# Mutational analysis of a nanobody designed against a DUF6457 protein

The starting design is a nanobody (VHH) that has no reliably placed pose on its target, a DUF6457 domain-containing protein from Actinomycetes. All structures and outcomes here are model predictions, and experiments might show different effects on binding.

Target sequence: MTSDDWLARVAADLGVEPLAKTDDLLDLTREIAHSLERRFGPLTLFLLGQAVAAGGDRDVLVARLRAMLPAG

Starting nanobody: QVQLQESGGGLVQPGGSLRLSCAASGRTSSILDVSWFRQAPGKEREFVAVAFLDVGRTFYADSVQGRFTVSRDDAKNTVYLQMNSLKPEDTAVYYCAITLKGLPGLGYAYWGQGTQVTVSS

Predicted structure:
């Protein structure tokens, strides 16, 4: 088992849906780090996950978070 | 509550244009954003575009960036999706959906029934 399997193993063990379109999430963390601070990337993704679990659409939520970022 | 009515779908040649409408009625003062999604047969629903009404910003999926434009007519409570340079890959049922104030980012959405867009030669 390689490190590439990590996210799949986590999803299976925690009983949650596999993570799709990870590039979109990684792009968001890079935007957050550039506009604010690196540490807010993972923390924001955790909050995003809570909103998705509550029924939010991930693509709309990602766009909303980008809209909140300071203009460069 | 809020009711949504999509319209404007149809058959168009590749390279053509269509304008979709999403008309909202009911308690529309609480609408925070209007989003467009599409679903082709046998595929998952795909995000297309969103307009955030409170901050006046719009965002697009990479696959439609530069070809599709969201606009709105507040007097008619209507949001439009102008689709230019259409490709066969854009063939799908298009849905509009909304999020309400007080639930930003929770994704509580009312959905329309959809309008068919078919792009073929």
């Amino acid at each position: 088992m390689t490190s590439d399997d990590w996210l799949a193993r986590v999803a299976a063990d925690l009983g949650v849906e596999p993570l799709a379109k990870t590039d979109d999430l990684l792009d968001l963390t890079r935007e957050i780090a550039h506009s604010l601070e690196r540490r807010f990337g993972p923390l924001t993704l955790f909050l995003l996950g809570q909103a998705v679990a509550a029924g939010g659409d991930r693509d709309v939520l990602v766009a909303r978070l980008r809209a909140m970022l300071p203009a460069g | 509550q809020v009711q949504l009515q999509e319209s404007g779908g149809g058959l168009v040649q590749p390279g053509g244009s269509l304008r979709l409408s999403c008309a909202a009625s009911g308690r529309t003062s609480s609408i925070l954003d209007v989003s467009w999604f599409r679903q082709a047969p046998g595929k998952e629903r795909e995000f297309v575009a969103v307009a955030f009404l409170d901050v006046g910003r719009t965002f697009y999926a990479d696959s439609v960036q530069g070809r599709f434009t969201v606009s709105r007519d507040d007097a008619k409570n209507t949001v439009y999706l102008q689709m230019n340079s259409l490709k066969p890959e854009d063939t799908a049922v298009y849905y509009c959906a909304i999020t309400l104030k007080g639930l930003p980012g929770l994704g509580y959405a009312y959905w329309g029934q959809g309008t068919q867009v078919t792009v073929s030669s």

Numbering runs sequentially along each chain rather than by an antibody scheme. Residues belong to the nanobody unless marked as the target's. Each mutant is made from and compared with the current lead, initially the starting design.

## Mutant 1

Arg57→Met + Phe59→Glu, both in CDR2, ranks worse than the starting design. The pair removes a positive charge and replaces an aromatic ring with an acid. Neither design docks convincingly, so contacts cannot explain the decline.

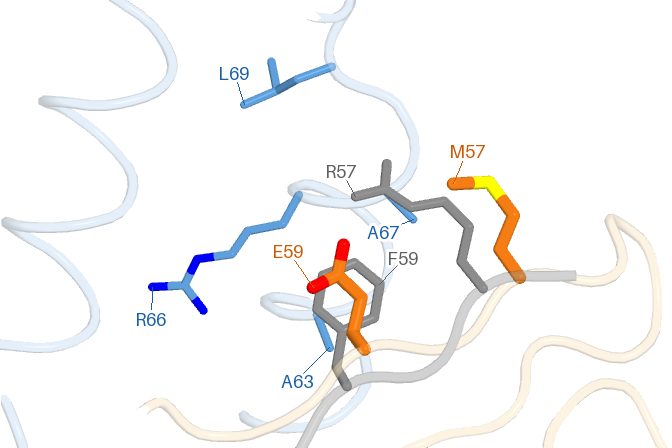
Arg57→Met + Phe59→Glu near target Ala63, Arg66, Ala67 and Leu69, with old side chains in gray, new ones in orange and target residues in blue. These views use one predicted model apiece and draw its polar contacts as dashes; the text counts only contacts that most of the models share.

## Mutant 2

Asp33→Leu + Arg57→Glu scores about level with the starting design. CDR1 trades an acid for a hydrophobic group and CDR2 has a charge reversed, but placement remains uncertain. Neither mutation is kept.

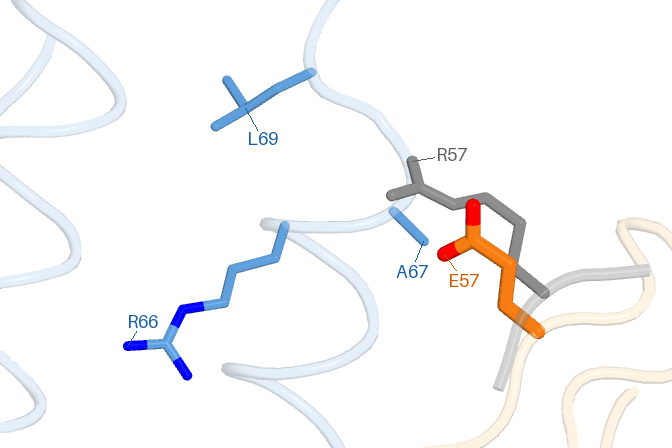
Arg57→Glu with target Arg66, Ala67 and Leu69.

## Mutant 3

With Ser30→Gly + Gly105→Val, the ranking is essentially unchanged. A pose does emerge, in which Val105 in CDR3 forms backbone-to-backbone hydrogen bonds with target loop residues Gly55 and Gly56. Gly30 in CDR1 makes no consistent contact. The starting design remains the current lead.

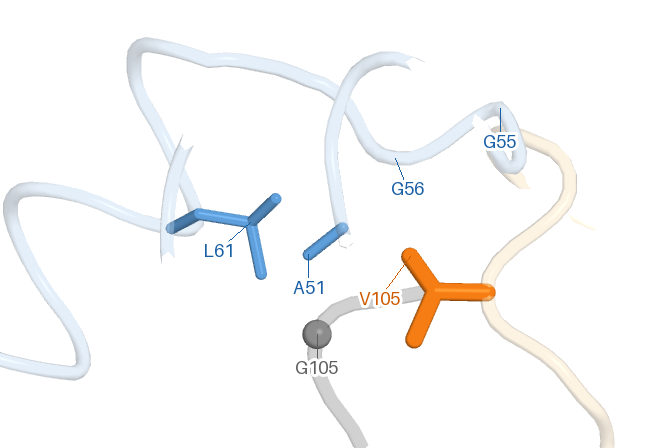
Gly105→Val near target Ala51, Gly55, Gly56 and Leu61, with the old binder overlaid on the new pose.

## Mutant 4

Gly105→Met + Tyr108→Leu, both in CDR3, is superior by the score and becomes the current lead. The nanobody now has a defined pose, with Met105 grazing target Ala54 and Leu61 and Leu108 lightly touching target Asp57. These contacts are too slight to explain the gain or assign it to either mutation.

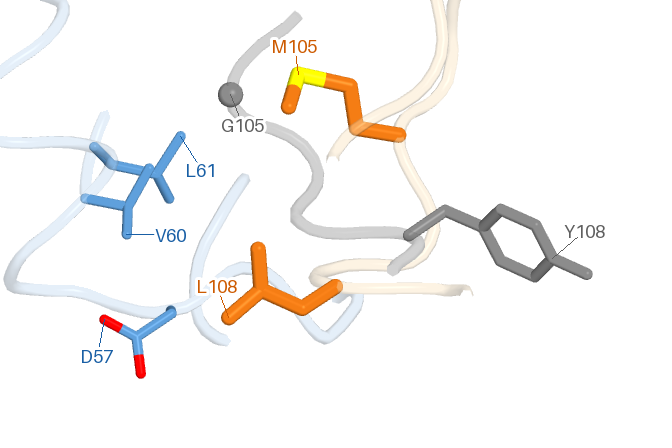
Gly105→Met + Tyr108→Leu with target Asp57, Val60 and Leu61, the old binder overlaid on the new pose.

## Mutant 5

For Ser35→Phe + Phe52→Tyr, predicted binding is weaker. In the current lead, Ser35 just reaches target Val60, while Phe52 in CDR2 rests against target Ala63, Arg64 and Ala67. The mutant has no dependable pose. Extra bulk at 35 or a hydroxyl at 52 may disturb the close fit against this helix.

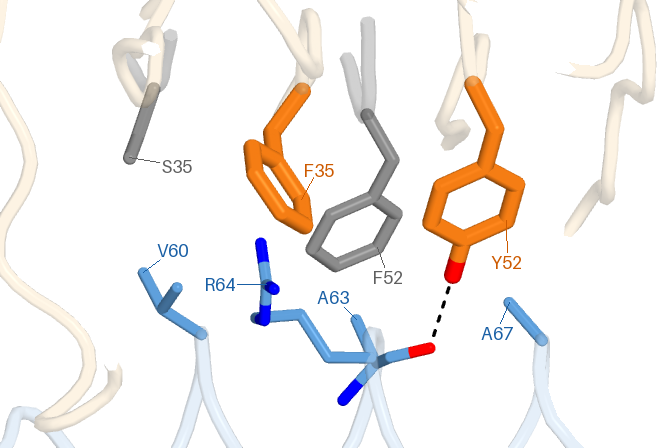
Ser35→Phe + Phe52→Tyr beside target Val60, Ala63, Arg64 and Ala67.

## Mutant 6

Phe59→Trp scores below the current lead. Phe59 lies against target Ala63, Arg66 and Ala67, and this single change is enough to leave the docking uncertain. Small alanines let a ring approach the helix closely, and the larger indole probably fits that space less well.

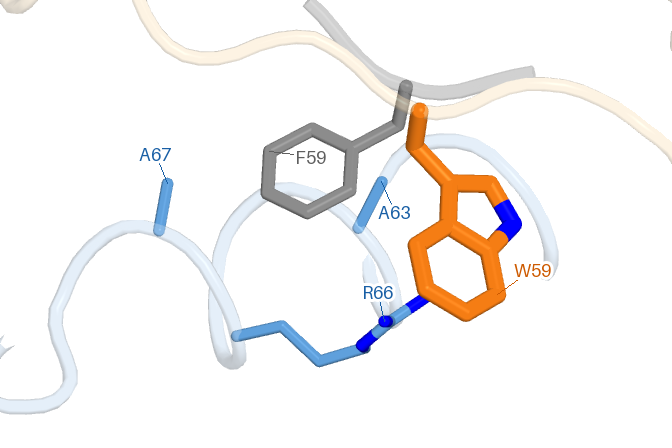
Phe59→Trp overlaid on the earlier design's pose, with target Ala63, Arg66 and Ala67.

## Mutant 7

Met105→Gly + Gly107→Arg ranks better and becomes the current lead, retaining Leu108. The restored Gly105 lightly touches target Ala51 and Gly56 as well as Ala54 and Leu61, which Met105 also reached. Gly107 only skimmed target Gly55, Gly56 and Asp57, whereas Arg107 packs against target Gly55. CDR3 may sit more snugly on this exposed stretch of backbone, although the two contributions cannot be separated.

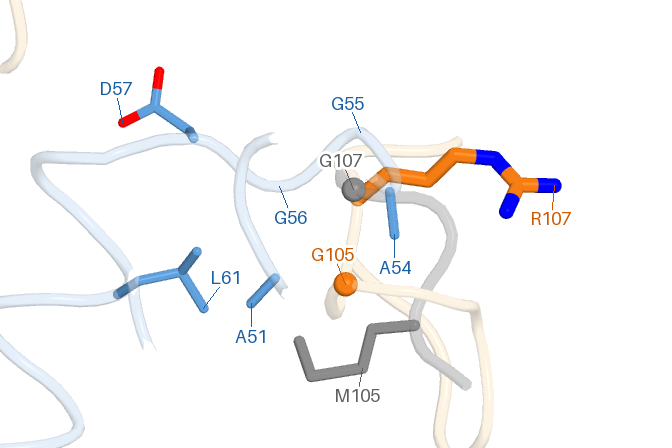
Met105→Gly + Gly107→Arg with target Ala51, Ala54, Gly55, Gly56, Asp57 and Leu61.

## Mutant 8

Ser35→Glu + Val50→Asp is far inferior by the score. Both original residues lightly contact target Val60, and Val50 also reaches target Ala63. The mutant cannot be placed with confidence. Burying two carboxylates against nonpolar side chains would cost their hydration, a plausible cause of the drop.

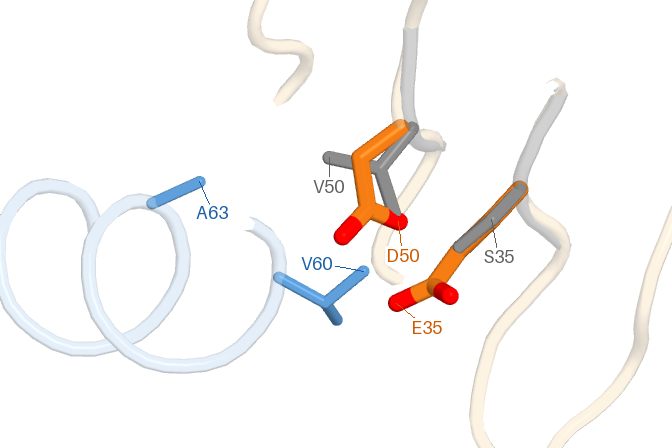
Ser35→Glu + Val50→Asp overlaid on the earlier design's pose, with target Val60 and Ala63.

## Mutant 9

Asp54→Lys + Arg57→Pro weakens predicted binding. Asp54 in CDR2 forms a salt bridge with target Arg64, whereas the like-charged Lys54 finds no stable partner. Pro57 still lies against target Ala67 but cannot donate the hydrogen bond that Arg57 makes to its backbone. New packing between Leu106 and target Arg64 apparently does not offset these two polar losses.

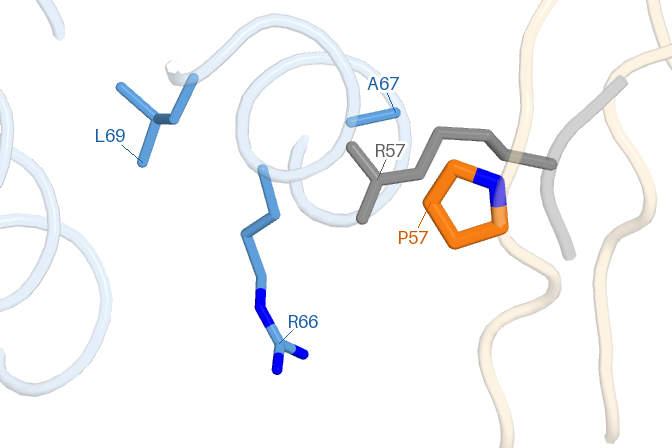
Arg57→Pro with target Arg66, Ala67 and Leu69.

## Mutant 10

Phe52→His + Phe59→Met ranks much worse. The two phenylalanines together cover target Ala63, Arg64, Arg66 and Ala67, and no reliable pose survives their replacement. A more polar ring and a flexible chain probably cover the alanines and the aliphatic arginine stems less effectively.

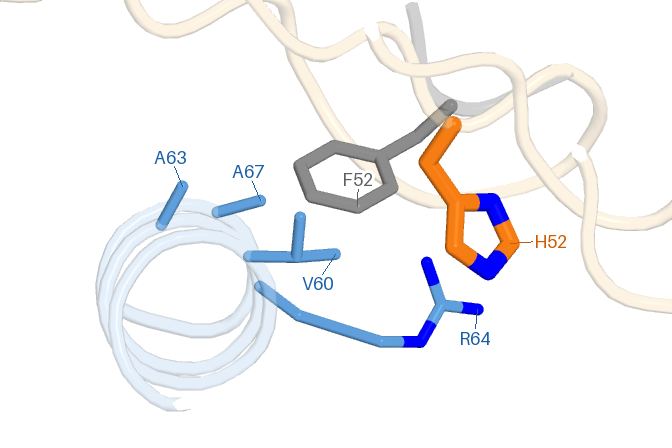
Phe52→His overlaid on the earlier design's pose, with target Val60, Ala63, Arg64 and Ala67.

## Mutant 11

With Gly105→Ser + Leu108→Arg, predicted binding is far weaker. Ser105 keeps only a glancing contact with target Ala54. Arg108 loses the packing of Leu108 against target Asp57 and forms no steady salt bridge, despite its complementary charge. Leu32, Leu106 and Arg107 also lose their packing on target Arg64, Leu61 and Gly55, respectively, suggesting that the disturbance spreads beyond the mutated sites.

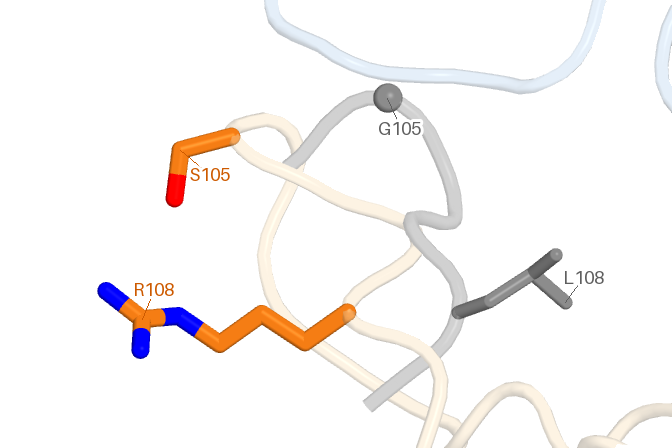
Gly105→Ser + Leu108→Arg with the old binder overlaid on the new pose and no target residue close enough to be drawn.

## Mutant 12

Asp54→Val + Arg57→Tyr scores well below the current lead, and its pose is unresolved. Valine cannot form the salt bridge to target Arg64, and tyrosine replaces the arginine that hydrogen-bonds to the backbone of target Ala67. As in mutant 9, these polar contacts appear important as a pair, but their individual value is unknown.

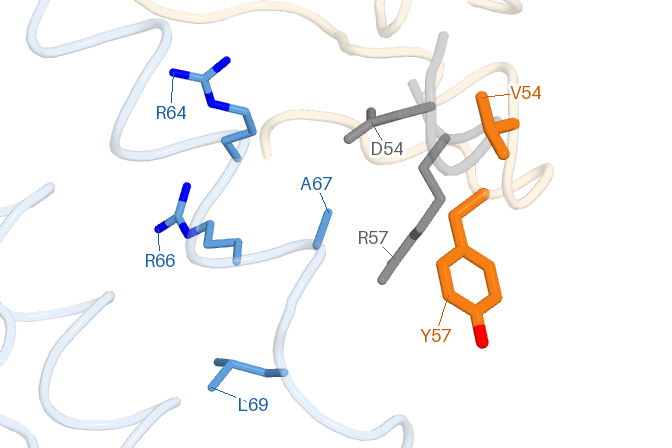
Asp54→Val + Arg57→Tyr near target Arg64, Arg66, Ala67 and Leu69.

## Mutant 13

Leu108→Tyr, which restores the starting residue, ranks far worse. Leu108 packs against target Asp57, whereas Tyr108 lies on target Val60. Framework residue Phe37 loses its contact with that valine, and Leu106 replaces Leu32 against target Arg64. The larger ring may compete with Phe37 for space. This single mutation establishes a preference for leucine over tyrosine in the current lead.

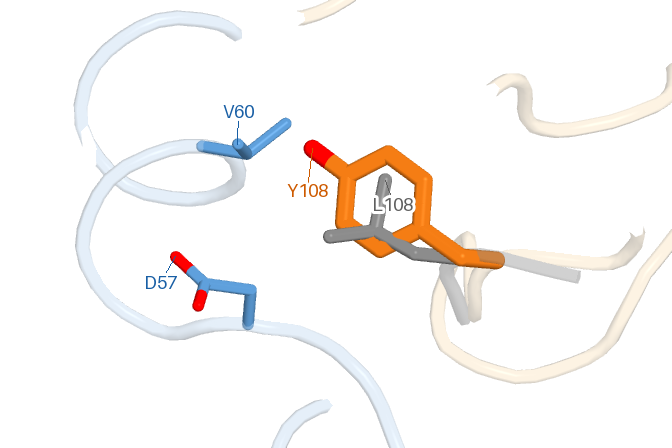
Leu108→Tyr with target Asp57 and Val60.

## Mutant 14

Leu32→Asn in CDR1 leaves predicted binding about the same and is not kept. Asn32 gives up the leucine's packing against target Arg64, but Leu106 gains contact with that arginine. Phe52 also takes the place of Phe37 against target Val60. These exchanges may compensate, making Leu32 appear dispensable.

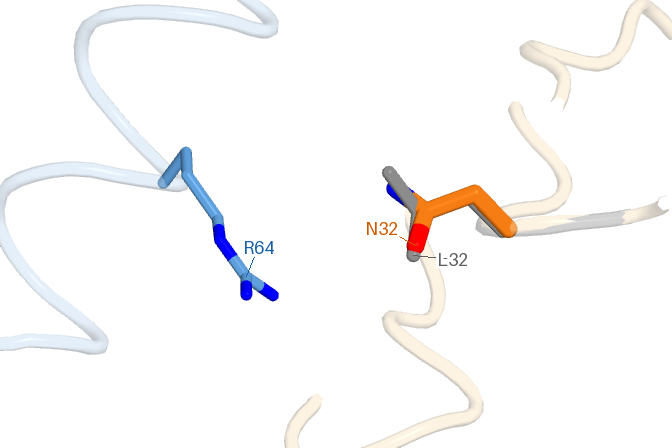
Leu32→Asn beside target Arg64.

## Mutant 15

Phe52→Val + Gly105→Leu is inferior by the score. The smaller Val52 retains packing against target Arg64 but not Ala63 or Ala67, and Leu105 has no persistent contact.

The pose shifts, bringing Phe37 onto target Asp59, Glu44 onto target Lys21 and Arg45 into a salt bridge with target Asp59. Leu32, Phe37 and Phe47 leave target Arg64, Asp57 and Asp59, respectively. The new framework contacts seem a poor substitute for the original fit.

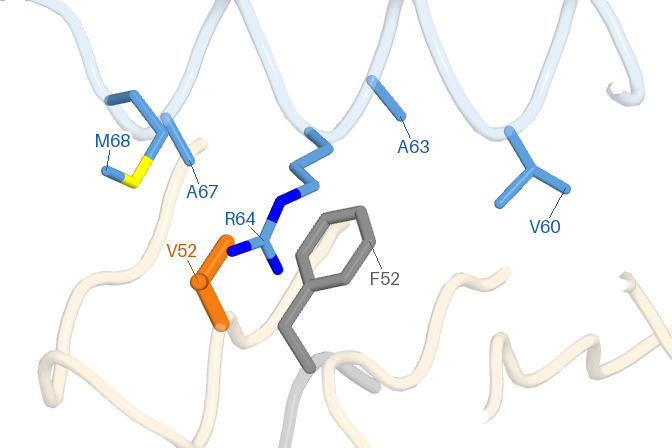
Phe52→Val with target Val60, Ala63, Arg64, Ala67 and Met68.

## Mutant 16

For Phe52→Trp + Asp54→Arg, predicted binding is much weaker. Trp52 leaves target Ala63 and Arg64 to lie on target Ala67 and Met68. Arg54 loses the salt bridge to target Arg64 and gains no steady contact.

The pose again moves, with Asp33, Phe37 and Glu44 meeting target Arg64, Asp59 and Lys21, respectively. Phe37 leaves target Asp57, and Phe47 leaves target Asp59 and Val60. Ring size, charge repulsion or both could be responsible.

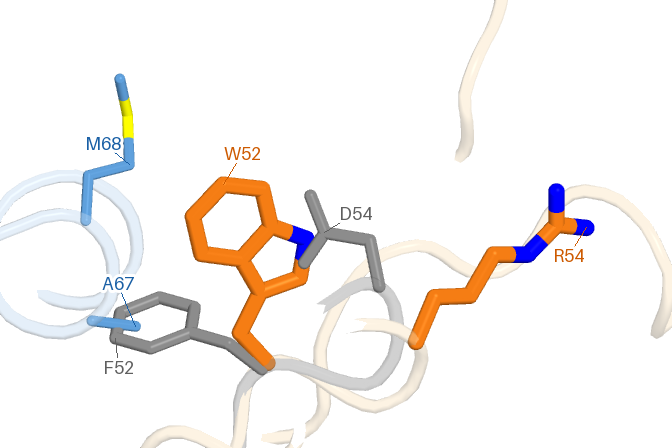
Phe52→Trp + Asp54→Arg with target Ala67 and Met68, the old binder overlaid on the new pose.

## Mutant 17

Phe59→Met + Arg107→Met scores below the current lead. Both methionines keep their predecessors' partners: target Ala63, Arg66 and Ala67 at position 59, and target Gly55 at 107. Elsewhere, Leu106 replaces Leu32 against target Arg64. The contacts do not explain the decline, though losing a rigid ring or a positive charge may matter.

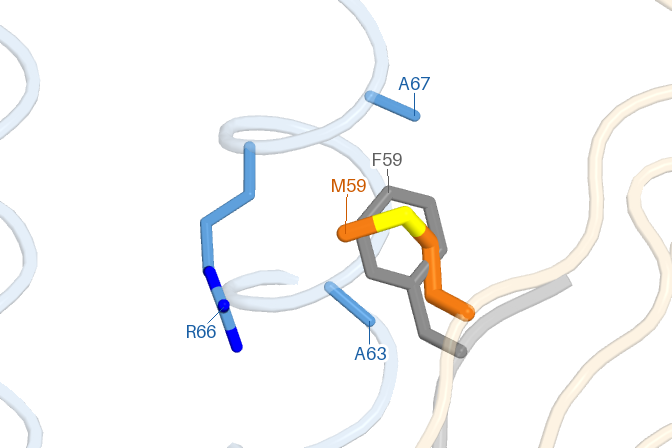
Phe59→Met with target Ala63, Arg66 and Ala67.

## Mutant 18

Asp33→Ser in CDR1 gives stronger predicted binding and becomes the current lead. Like the aspartate, Ser33 only brushes target Val60. However, Phe52 now packs against that valine, Arg57 adds a hydrogen bond to the backbone of target Arg66, and Leu106 gains contact with target Arg64. Removing a charge beside a nonpolar residue plausibly lets the surrounding interface close more tightly.

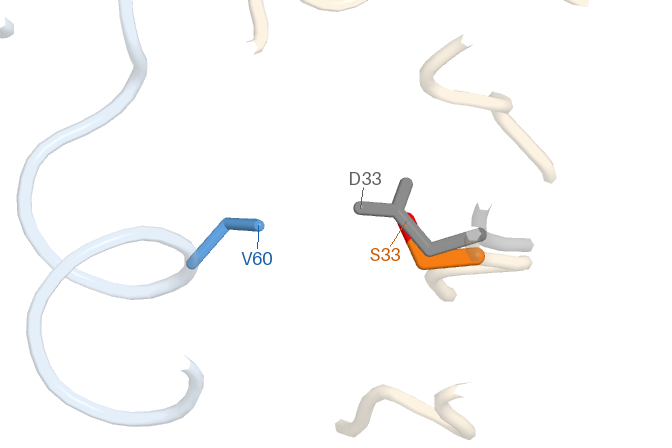
Asp33→Ser beside target Val60.

## Final design

Mutant 18 is the best design overall and carries Asp33→Ser + Gly107→Arg + Tyr108→Leu relative to the start. It ranks far better than the starting design, and its interface is predicted with moderate confidence.

Final nanobody: QVQLQESGGGLVQPGGSLRLSCAASGRTSSILSVSWFRQAPGKEREFVAVAFLDVGRTFYADSVQGRFTVSRDDAKNTVYLQMNSLKPEDTAVYYCAITLKGLPGLRLAYWGQGTQVTVSS

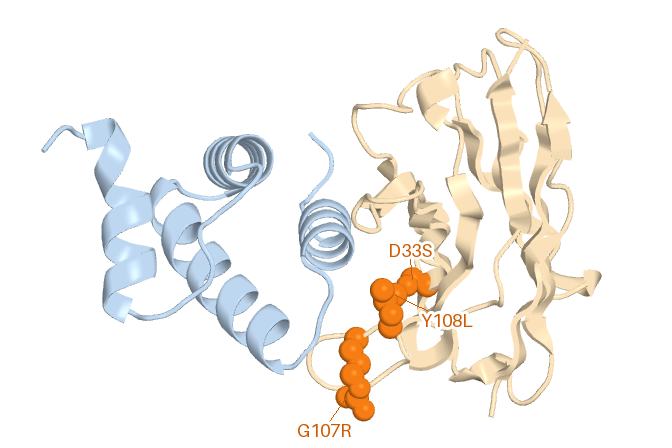
The final complex, with the target in pale blue, the nanobody in pale orange and side chains that differ from the start as orange spheres.

## What the target wants from a binder

The predictions favor hydrophobic coverage of the target helix from Asp59 to Ala67. Phe52 and Phe59 cover target Ala63, Ala67 and the neighboring arginines, while framework Phe37 and Phe47 meet target Val60. Leu106 rests on target Leu61 and Arg64.

Two polar residues complete the CDR2 contacts: an acid at 54 pairs with target Arg64, and arginine at 57 donates hydrogen bonds to the backbone of target Arg66 and Ala67. At the target's Gly55–Asp57 loop, the favored CDR3 combination is Gly105, Arg107 and Leu108. Small, neutral serine is preferred to aspartate at 33, while position 32 tolerates asparagine.

The clearest substitutions to avoid are tryptophan at 59 and tyrosine at 108, each unfavorable alone. On evidence from paired mutations only, the predictions also disfavor replacing Phe52, removing the polar contacts at 54 and 57, and introducing acids at 35 and 50 beside target Val60.